Interviewer: Which surface does the nanobody cover on this target, a CARD domain-containing protein from Branchiostoma?

The target sequence is: MAESAELDETVVWSRDCLRRHRVRILDNMNDVTVRQVLDRLAERMSDEERERILCDGQVGVTTNDRIRNLLDTLPTKGQRTIDAFKRALWDCDCRFLVTEIDQIERQRES

The starting nanobody is: QLQLVESGGGLVQPGGSLRLSCEASGFTYSDYGMGWYRQAPGKQRELVAHISDRGKIAYADSVKGRFTISRDNAKNTVYLQMNSLRPEDTAIYYCAKITISDSGSIFHYWGKGTPVTVSS

In silico complex, binder last:
């Protein structure tokens, strides 16, 4: 009996991919999500990096500022950290966002 | 063995409704994200609606307010209720199990699809 489904090929997020989708990521993350993602990235970021991203000791820091700091830091950490970021978004219930970015990137590269 | 069986497609007039079903065997829907995709002639397959393993729902902008994804865990079935159908909704609709690897690779296990034609 033939199976009714097939497995698909996946997309690796580059530094340029993060740049292209910066606004999309900003629009789909919030305060809770950025902290949960950073928690899942704990083995890949130093305490100093986490503190610079969150800026909890500074007045007037917005959620978007924290997300921007995270997105500015990720390209400096290498591909394995970007892969972990994608997985962290998935695990923090941003699955439509992740799937949508993958779909756009697959179409761009075809 | 994992299987996804779509049903409910057909020919419908503009403004009409259809309810697509996707019954799974070999895995439990509540443990995975599930999605509906569609592929119109000459276009790439696109995500239409998604329900996560935690029950979070999202839709493509083109179908918001008209389509509703839901699931019945007791029947291991995911549904797509499509209302106010338009000719541009004409496509083959695919159910998919959606997972992610540790490296961030997204995997789809596709059904064979169910055709939907919206035409007068």
């Amino acid at each position: 009996m033939a199976e009714s489904a097939e497995l698909d090929e996946t997309v690796v997020w580059s530094r340029d991919c993060l740049r292209r989708h910066r606004v999309r990521i900003l629009d789909n993350m919030n305060d809770v999500t950025v902290r949960q993602v950073l928690d899942r990235l704990a083995e890949r970021m130093s305490d100093e990096e986490r503190e610079r991203i969150l800026c909890d000791g500074q007045v007037g820091v917005t959620t978007n500022d924290r997300i921007r700091n995270l997105l500015d830091t990720l390209p400096t950490k290498g591909q394995r950290t970007i892969d972990a970021f994608k997985r962290a978004l998935w695990d923090c219930d941003c699955r439509f966002l992740v799937t949508e970015i993958d779909q756009i990137e697959r179409q761009r590269e075809s | 063995q994992l299987q996804l069986v779509e049903s409910g497609g057909g020919l419908v007039q503009p403004g009409g409704s259809l309810r697509l079903s996707c019954e799974a065997s070999g895995f439990t829907y509540s443990d995975y994200g599930m999605g509906w995709y569609r592929q119109a002639p000459g276009k790439q397959r696109e995500l239409v609606a998604h329900i996560s393993d935690r029950g979070k729902i999202a839709y493509a902008d083109s179908v918001k307010g008209r389509f509703t994804i839901s699931r019945d865990n007791a029947k291991n079935t995911v549904y797509l209720q499509m209302n106010s159908l338009r000719p541009e909704d004409t496509a083959i609709y695919y159910c998919a199990k959606i997972t992610i690897s540790d490296s961030g690779s997204i995997f789809h296990y596709w059904g064979k699809g169910t055709p939907v034609t919206v035409s007068s």

Designer: It covers a helical face where target Trp90 and Phe96 lie among the charged Lys86, Arg87 and Arg95, along with Asp93 in a loop and part of the target's N-terminal stretch. All structures and outcomes here are computed predictions, with no binding measurements behind them. Numbering runs sequentially along each chain and follows no antibody scheme.

Interviewer: What does His50Tyr + Arg54Asn + His108Lys do to target engagement?

Designer: It probably weakens it. In the starting CDR2 loop, His50 rests against target Arg95 and Phe96, and Arg54 hydrogen-bonds to the backbone of target Asp91. In CDR3, His108 touches target Asp8. The variant has no reliable pose, so no single edit can be blamed. The start remains the running best.

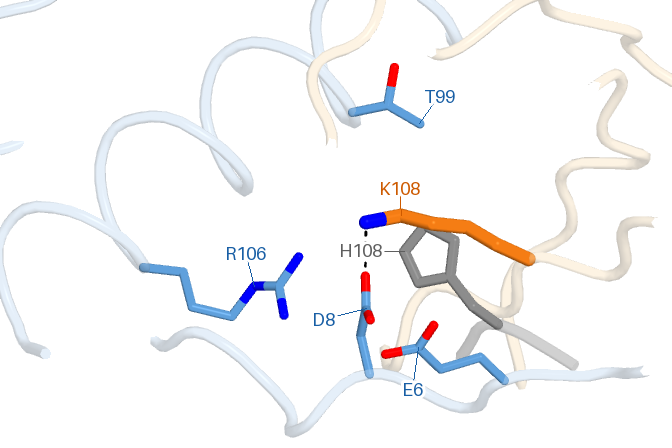
His108Lys is shown near target Asp8 and Arg106, with the old side chain gray, the new one orange and target residues blue. The close-ups each come from a single predicted structure, whose polar contacts are dashed; the text counts only contacts that most of the models share.

Interviewer: Is Ser105Leu likely to hurt the interaction?

Designer: No, it probably stays about the same. This CDR3 serine touches target Thr10 and hydrogen-bonds to it. Leucine keeps the contact without the bond, perhaps compensating with its larger nonpolar surface. The edit is not kept.

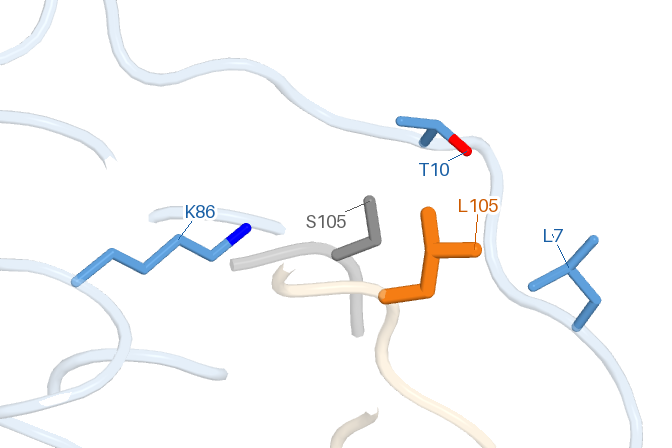
Ser105Leu is shown with target Leu7, Thr10 and Lys86.

Interviewer: Is Ser52Arg an upgrade over the running best?

Designer: No, it's a predicted downgrade. Ser52 in CDR2 hydrogen-bonds to target Asp93, while the arginine variant cannot be placed with confidence. Arginine might seem a natural partner for aspartate, but target Arg95 is nearby and may repel it. Serine stays.

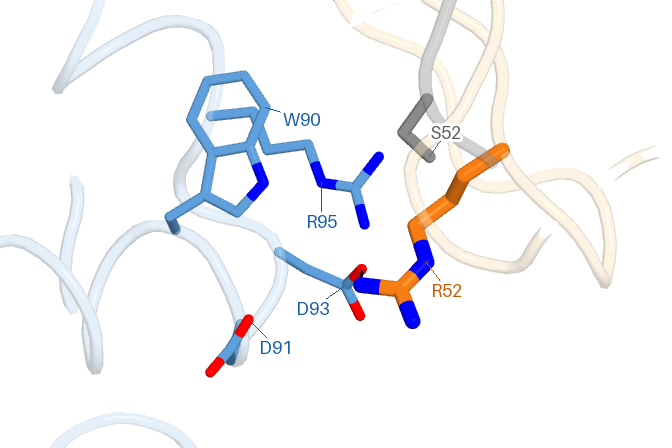
Ser52Arg is shown with target Trp90, Asp93 and Arg95.

Interviewer: Would Ser103Thr + Gly104Ala + Ser105Asp disrupt binding?

Designer: No, it enhances predicted binding, and all three CDR3 edits enter the running best. Ala104 keeps glycine's backbone hydrogen bond to target Lys86 and adds packing against that residue and target Asp83. Asp105 still touches target Thr10 but loses serine's hydrogen bond, and position 103 has no lasting contact either way. The added methyl at 104 is a plausible contributor, though this round doesn't isolate it.

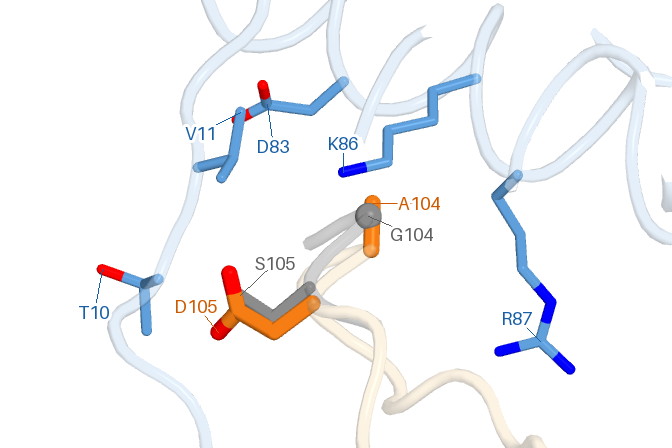
Gly104Ala and Ser105Asp are shown with target Thr10, Asp83 and Lys86.

Interviewer: What do you predict for Ala58Arg?

Designer: Probably much weaker engagement, so alanine stays. Ala58 in CDR2 sits against target Phe96, and with arginine no dependable pose emerges. I infer that a long, charged side chain fits poorly where a methyl meets an aromatic ring.

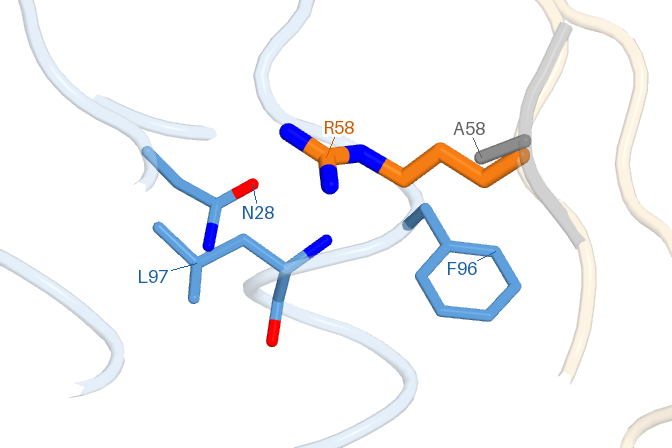
Ala58Arg is laid onto the earlier pose, near target Asn28, Phe96 and Leu97.

Interviewer: Does Tyr59Met + Asp105Glu + His108Tyr hurt the interaction?

Designer: Yes, it likely does, and none is kept. Tyr59 in CDR2 only grazes target Phe96, and methionine makes no stable contact. Glu105 touches target Thr10 as aspartate does. Tyr108 replaces histidine's hydrogen bond and packing at target Asp8 with a bond between backbones. Elsewhere, binder Leu47 loses target Thr99 and Gln103, and binder His50 loses target Phe96, so the cost may be spread across the interface.

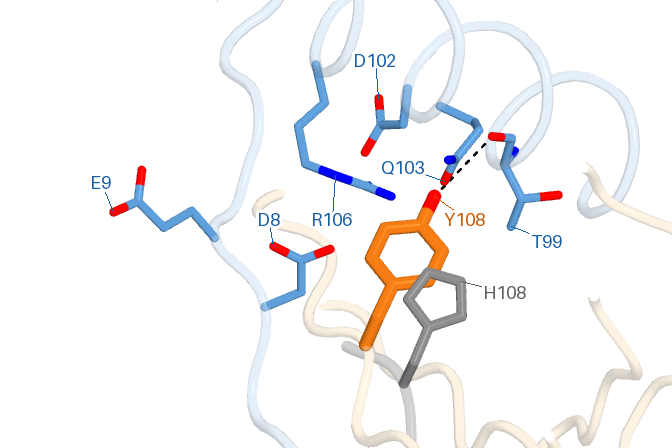
His108Tyr is shown with target Asp8, Gln103 and Arg106.

Interviewer: Is His50Tyr + Arg54Asn + Ala104Pro an upgrade?

Designer: No, it's a large predicted downgrade, with no trustworthy pose, and it is dropped. The edits alter residues touching target Arg95 and Phe96, Asp91 and Asp93, and Asp83 and Lys86, respectively. Proline restricts the backbone and lacks an amide hydrogen, which could disturb the bond to target Lys86, but the CDR2 edits may matter too.

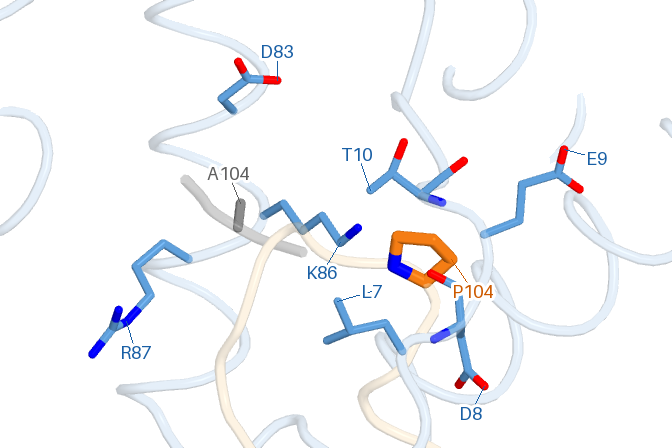
Ala104Pro is laid onto the earlier pose, near target Asp83, Lys86 and Arg87.

Interviewer: Would Gly33Asp + Ser52Gln + His108Val disrupt binding?

Designer: No, predicted binding improves greatly, making this the running best. Gly33 in CDR1 hardly reaches target Arg95, whereas aspartate forms a salt bridge with it and lies against target Trp90. Gln52 trades serine's hydrogen bond to target Asp93 for packing against target Arg95. Val108 exchanges histidine's contacts with target Asp8 for a bond between backbones.

Binder Lys56 also switches from a hydrogen bond with the backbone of target Asp93 to a salt bridge with its side chain. Better charge pairing is an attractive explanation, but the three edits share the result.

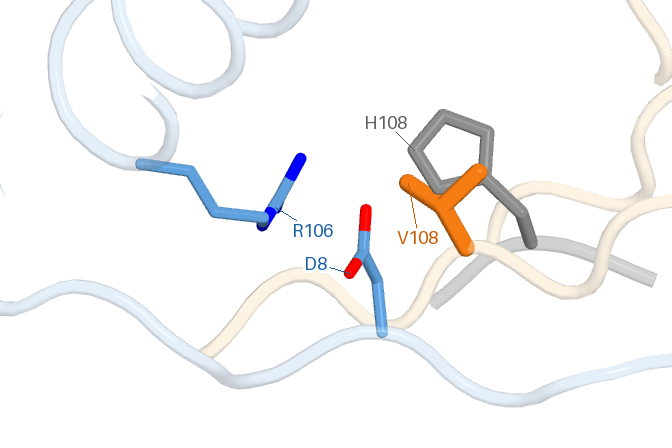
His108Val is shown with target Asp8 and Arg106.

Interviewer: How does His50Gln + Asp53Trp + Ile98Glu affect engagement?

Designer: It probably becomes far weaker, so none carries forward. Binder His50 touches target Arg95 and Phe96, Asp53 in CDR2 pairs with that arginine, and Ile98 in CDR3 lies against target Trp90 and Thr99. The variant has no convincing pose. Removing a salt bridge and putting charge into a nonpolar contact could both be costly.

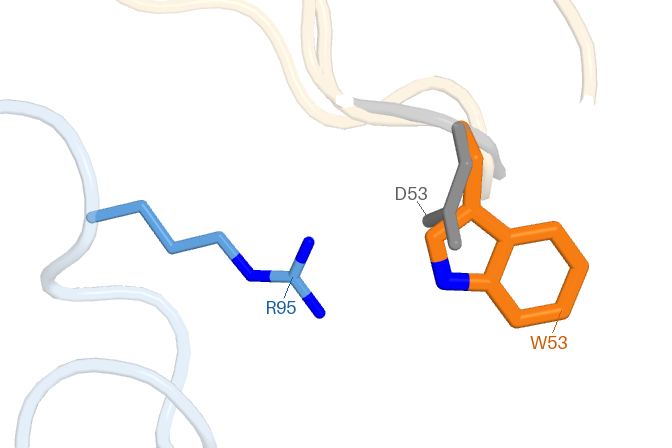
Asp53Trp is laid onto the earlier pose, beside target Arg95.

Interviewer: Is Ile100Asp + Ser101Asp + Asp105Arg likely to hurt?

Designer: Yes, it likely hurts badly, and the running best stands. Ile100 in CDR3 lies against target Arg87 and Trp90. Aspartate touches and hydrogen-bonds to the tryptophan but loses the arginine. Binder position 101 keeps its backbone bond to target Arg87, and 105 still meets target Thr10. The new polar bond may be poor compensation for isoleucine's packing, although the edits aren't separated.

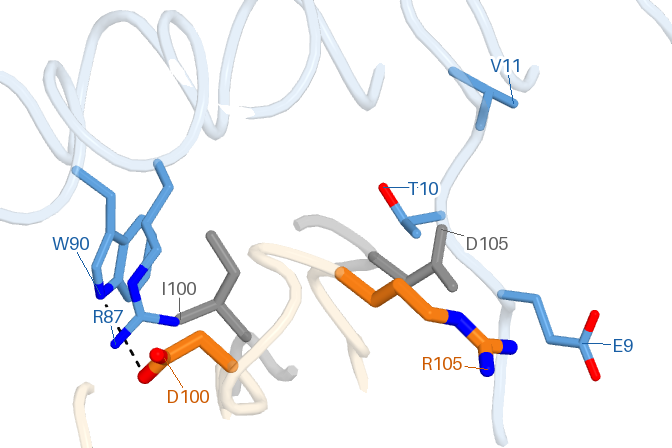
Ile100Asp and Asp105Arg are shown with target Thr10, Arg87 and Trp90.

Interviewer: Does Asp105Ser + Ile106Leu + Val108Tyr improve on the running best?

Designer: No, it's a modelled downgrade and is set aside. Ser105 only brushes target Thr10, where aspartate packs. Ile106 in CDR3 meets target Lys86, Trp90, Val98 and Asp102; leucine swaps the lysine for target Thr99 and adds backbone hydrogen bonds. Tyr108 gains packing against target Gln103 and Arg106. However, binder Leu2, Leu47 and Phe107 lose contacts. With gains and losses mixed, the contacts don't clearly explain the result.

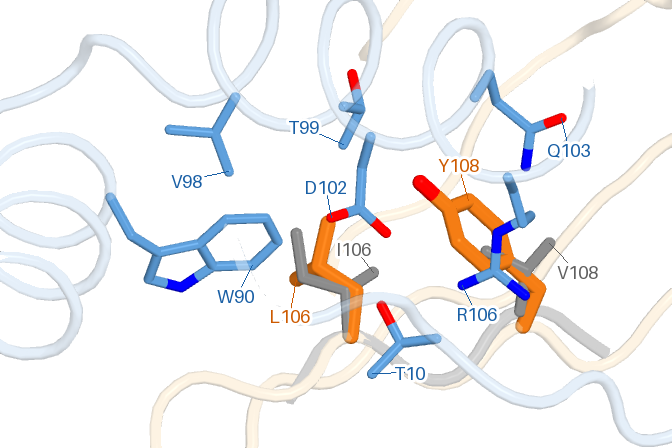
Ile106Leu and Val108Tyr are shown with target Trp90, Val98, Gln103 and Arg106.

Interviewer: Would Asp33Asn + Ile100Phe + Ile106Leu disrupt binding?

Designer: Yes, severe disruption is predicted, and none is kept. All three original residues touch target Trp90, and binder Asp33 also pairs with target Arg95. The variant cannot be placed reliably. Lost charge, altered packing around the tryptophan or both could be responsible.

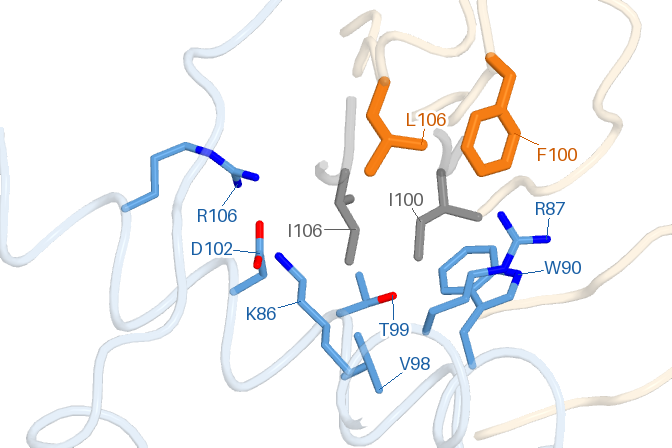
Ile100Phe and Ile106Leu are laid onto the earlier pose, near target Arg87, Trp90 and Val98.

Interviewer: What is the consequence of Asp33Asn alone?

Designer: Probably far weaker engagement, so aspartate stays. Its contacts with target Trp90 and Arg95 give way to an uncertain pose. Asparagine is nearly the same size but neutral, which suggests that the negative charge facing target Arg95 is what matters here.

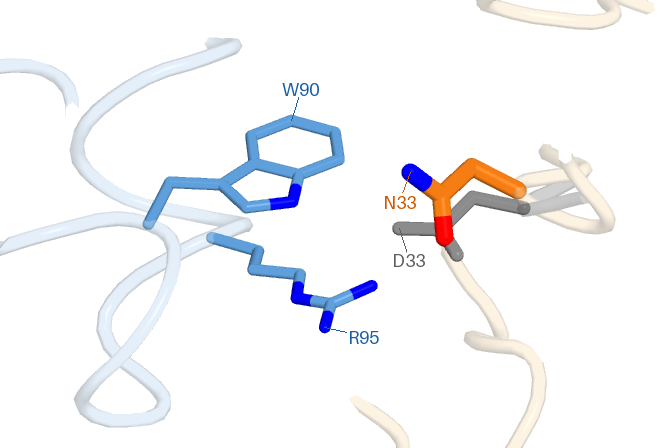
Asp33Asn is laid onto the earlier pose, beside target Trp90 and Arg95.

Interviewer: Is Asp105Leu likely to harm the interaction?

Designer: No, it's expected to help, and it joins the running best. Both side chains rest against target Thr10, so the contacts don't explain the gain. Leucine and serine come out about level in the starting design, so shedding aspartate's charge may matter more than adding bulk, or the surrounding edits may change what fits.

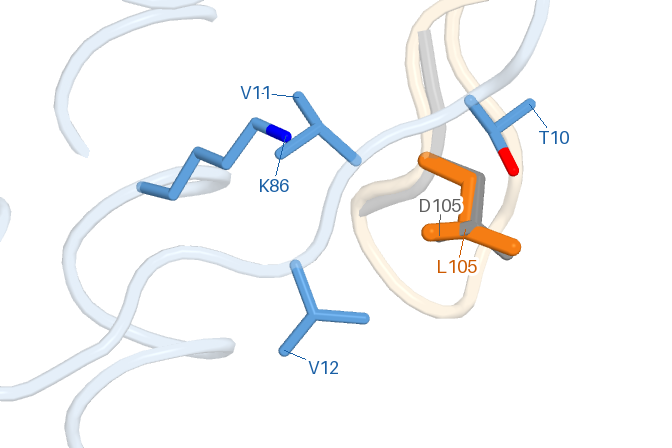
Asp105Leu is shown with target Thr10, Val11, Val12 and Lys86.

Interviewer: Is Ile100Thr an upgrade?

Designer: No, it's a steep predicted downgrade, and isoleucine stays. Threonine keeps the contact with target Trp90 but loses target Arg87. Binder Ile98 also loses the tryptophan, and binder Ala104 loses target Asp83, despite some gains elsewhere. As with aspartate, a smaller, more polar side chain seems unable to support the packing here.

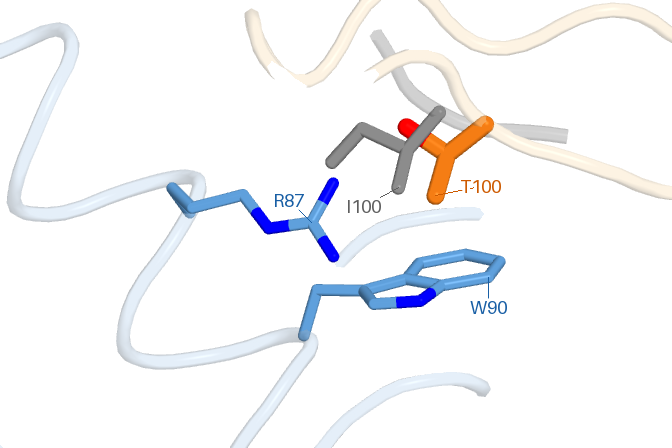
Ile100Thr is shown with target Arg87 and Trp90.

Interviewer: Would His50Val disrupt binding?

Designer: Yes, computed binding falls sharply, so histidine stays. It lies against target Arg95, whereas valine makes no sustained target contact, presumably because it is too short. Reach may not be everything, since the combinations containing tyrosine or glutamine here also fare poorly.

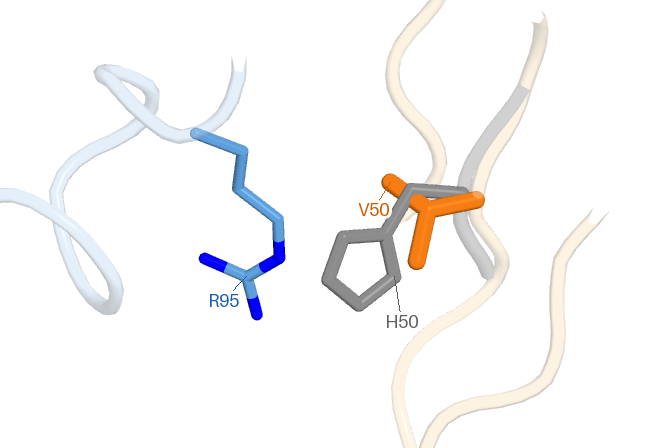
His50Val is shown beside target Arg95, with the old binder laid onto the new pose.

Interviewer: What does Ala104Arg do to engagement?

Designer: It probably weakens it greatly, and alanine stays. Arginine keeps the backbone bond to target Lys86, reaches target Val12 and forms a salt bridge with target Asp83. But alanine's packing against target Lys86 and Arg87 disappears, and binder Leu2 and Leu4 lose target Ala5. A bulky positive residue may suit those basic neighbours too poorly for a salt bridge to compensate.

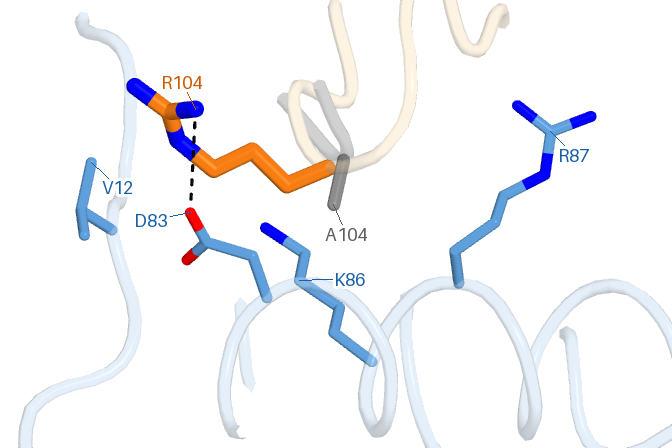
Ala104Arg is shown with target Val12, Asp83, Lys86 and Arg87.

Interviewer: Is Arg54Asn likely to hurt?

Designer: No, the interaction probably stays about the same, and the edit isn't adopted. In this running best, Arg54 has no persistent target contact, and asparagine makes none either. That doesn't clear the edit in the earlier rounds, where the arginine does touch the target.

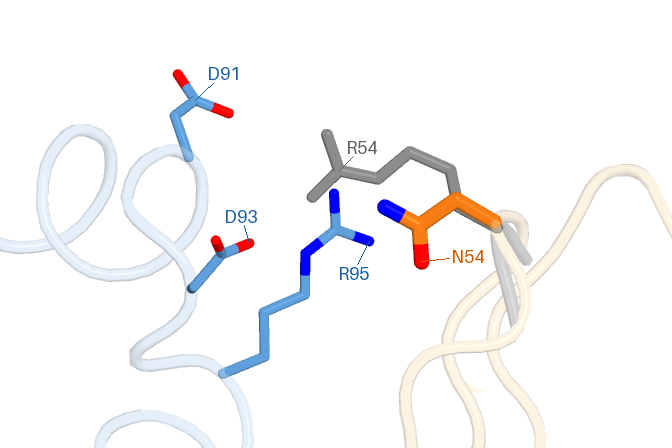
Arg54Asn is shown with target Asp91, Asp93 and Arg95.

Interviewer: Which design ranks best overall?

Designer: The one carrying Gly33Asp + Ser52Gln + Ser103Thr + Gly104Ala + Ser105Leu + His108Val relative to the start. Its predicted binding is far better, and its interface is modelled with confidence.

Its sequence is: QLQLVESGGGLVQPGGSLRLSCEASGFTYSDYDMGWYRQAPGKQRELVAHIQDRGKIAYADSVKGRFTISRDNAKNTVYLQMNSLRPEDTAIYYCAKITISDTALIFVYWGKGTPVTVSS

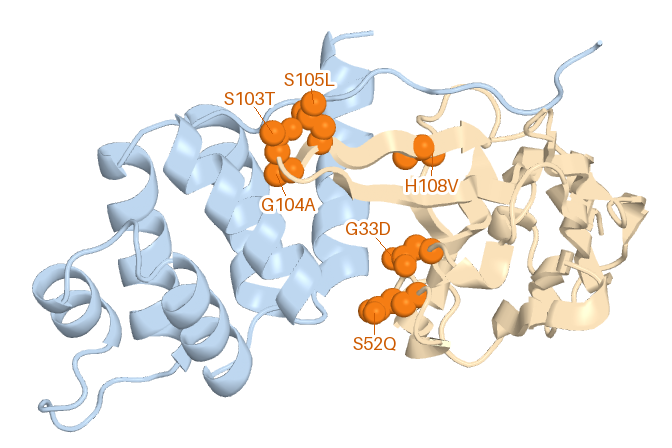
The final complex has the target in pale blue and the binder in pale orange, with side chains that differ from the start as orange spheres.

Interviewer: What does this target want from a binder?

Designer: The predictions favor surrounding target Arg95 with acidic side chains at binder positions 33 and 53, plus packing from His50 and Gln52. Single edits support Asp33 and His50 most directly. Around target Trp90 they favor nonpolar side chains, with isoleucines at binder positions 98, 100 and 106, of which only 100 is tested alone.

They also favor small residues at binder position 58, against target Phe96, and at 104, against target Lys86 and Arg87. Leucine is preferred to aspartate at binder position 105, while binder Val108 and Trp110 hold the target's N-terminal stretch through backbone hydrogen bonds. On the binder, the predictions argue against neutralizing Asp33, shortening His50, making Ile100 smaller and polar, or placing arginine at 52, 58 or 104.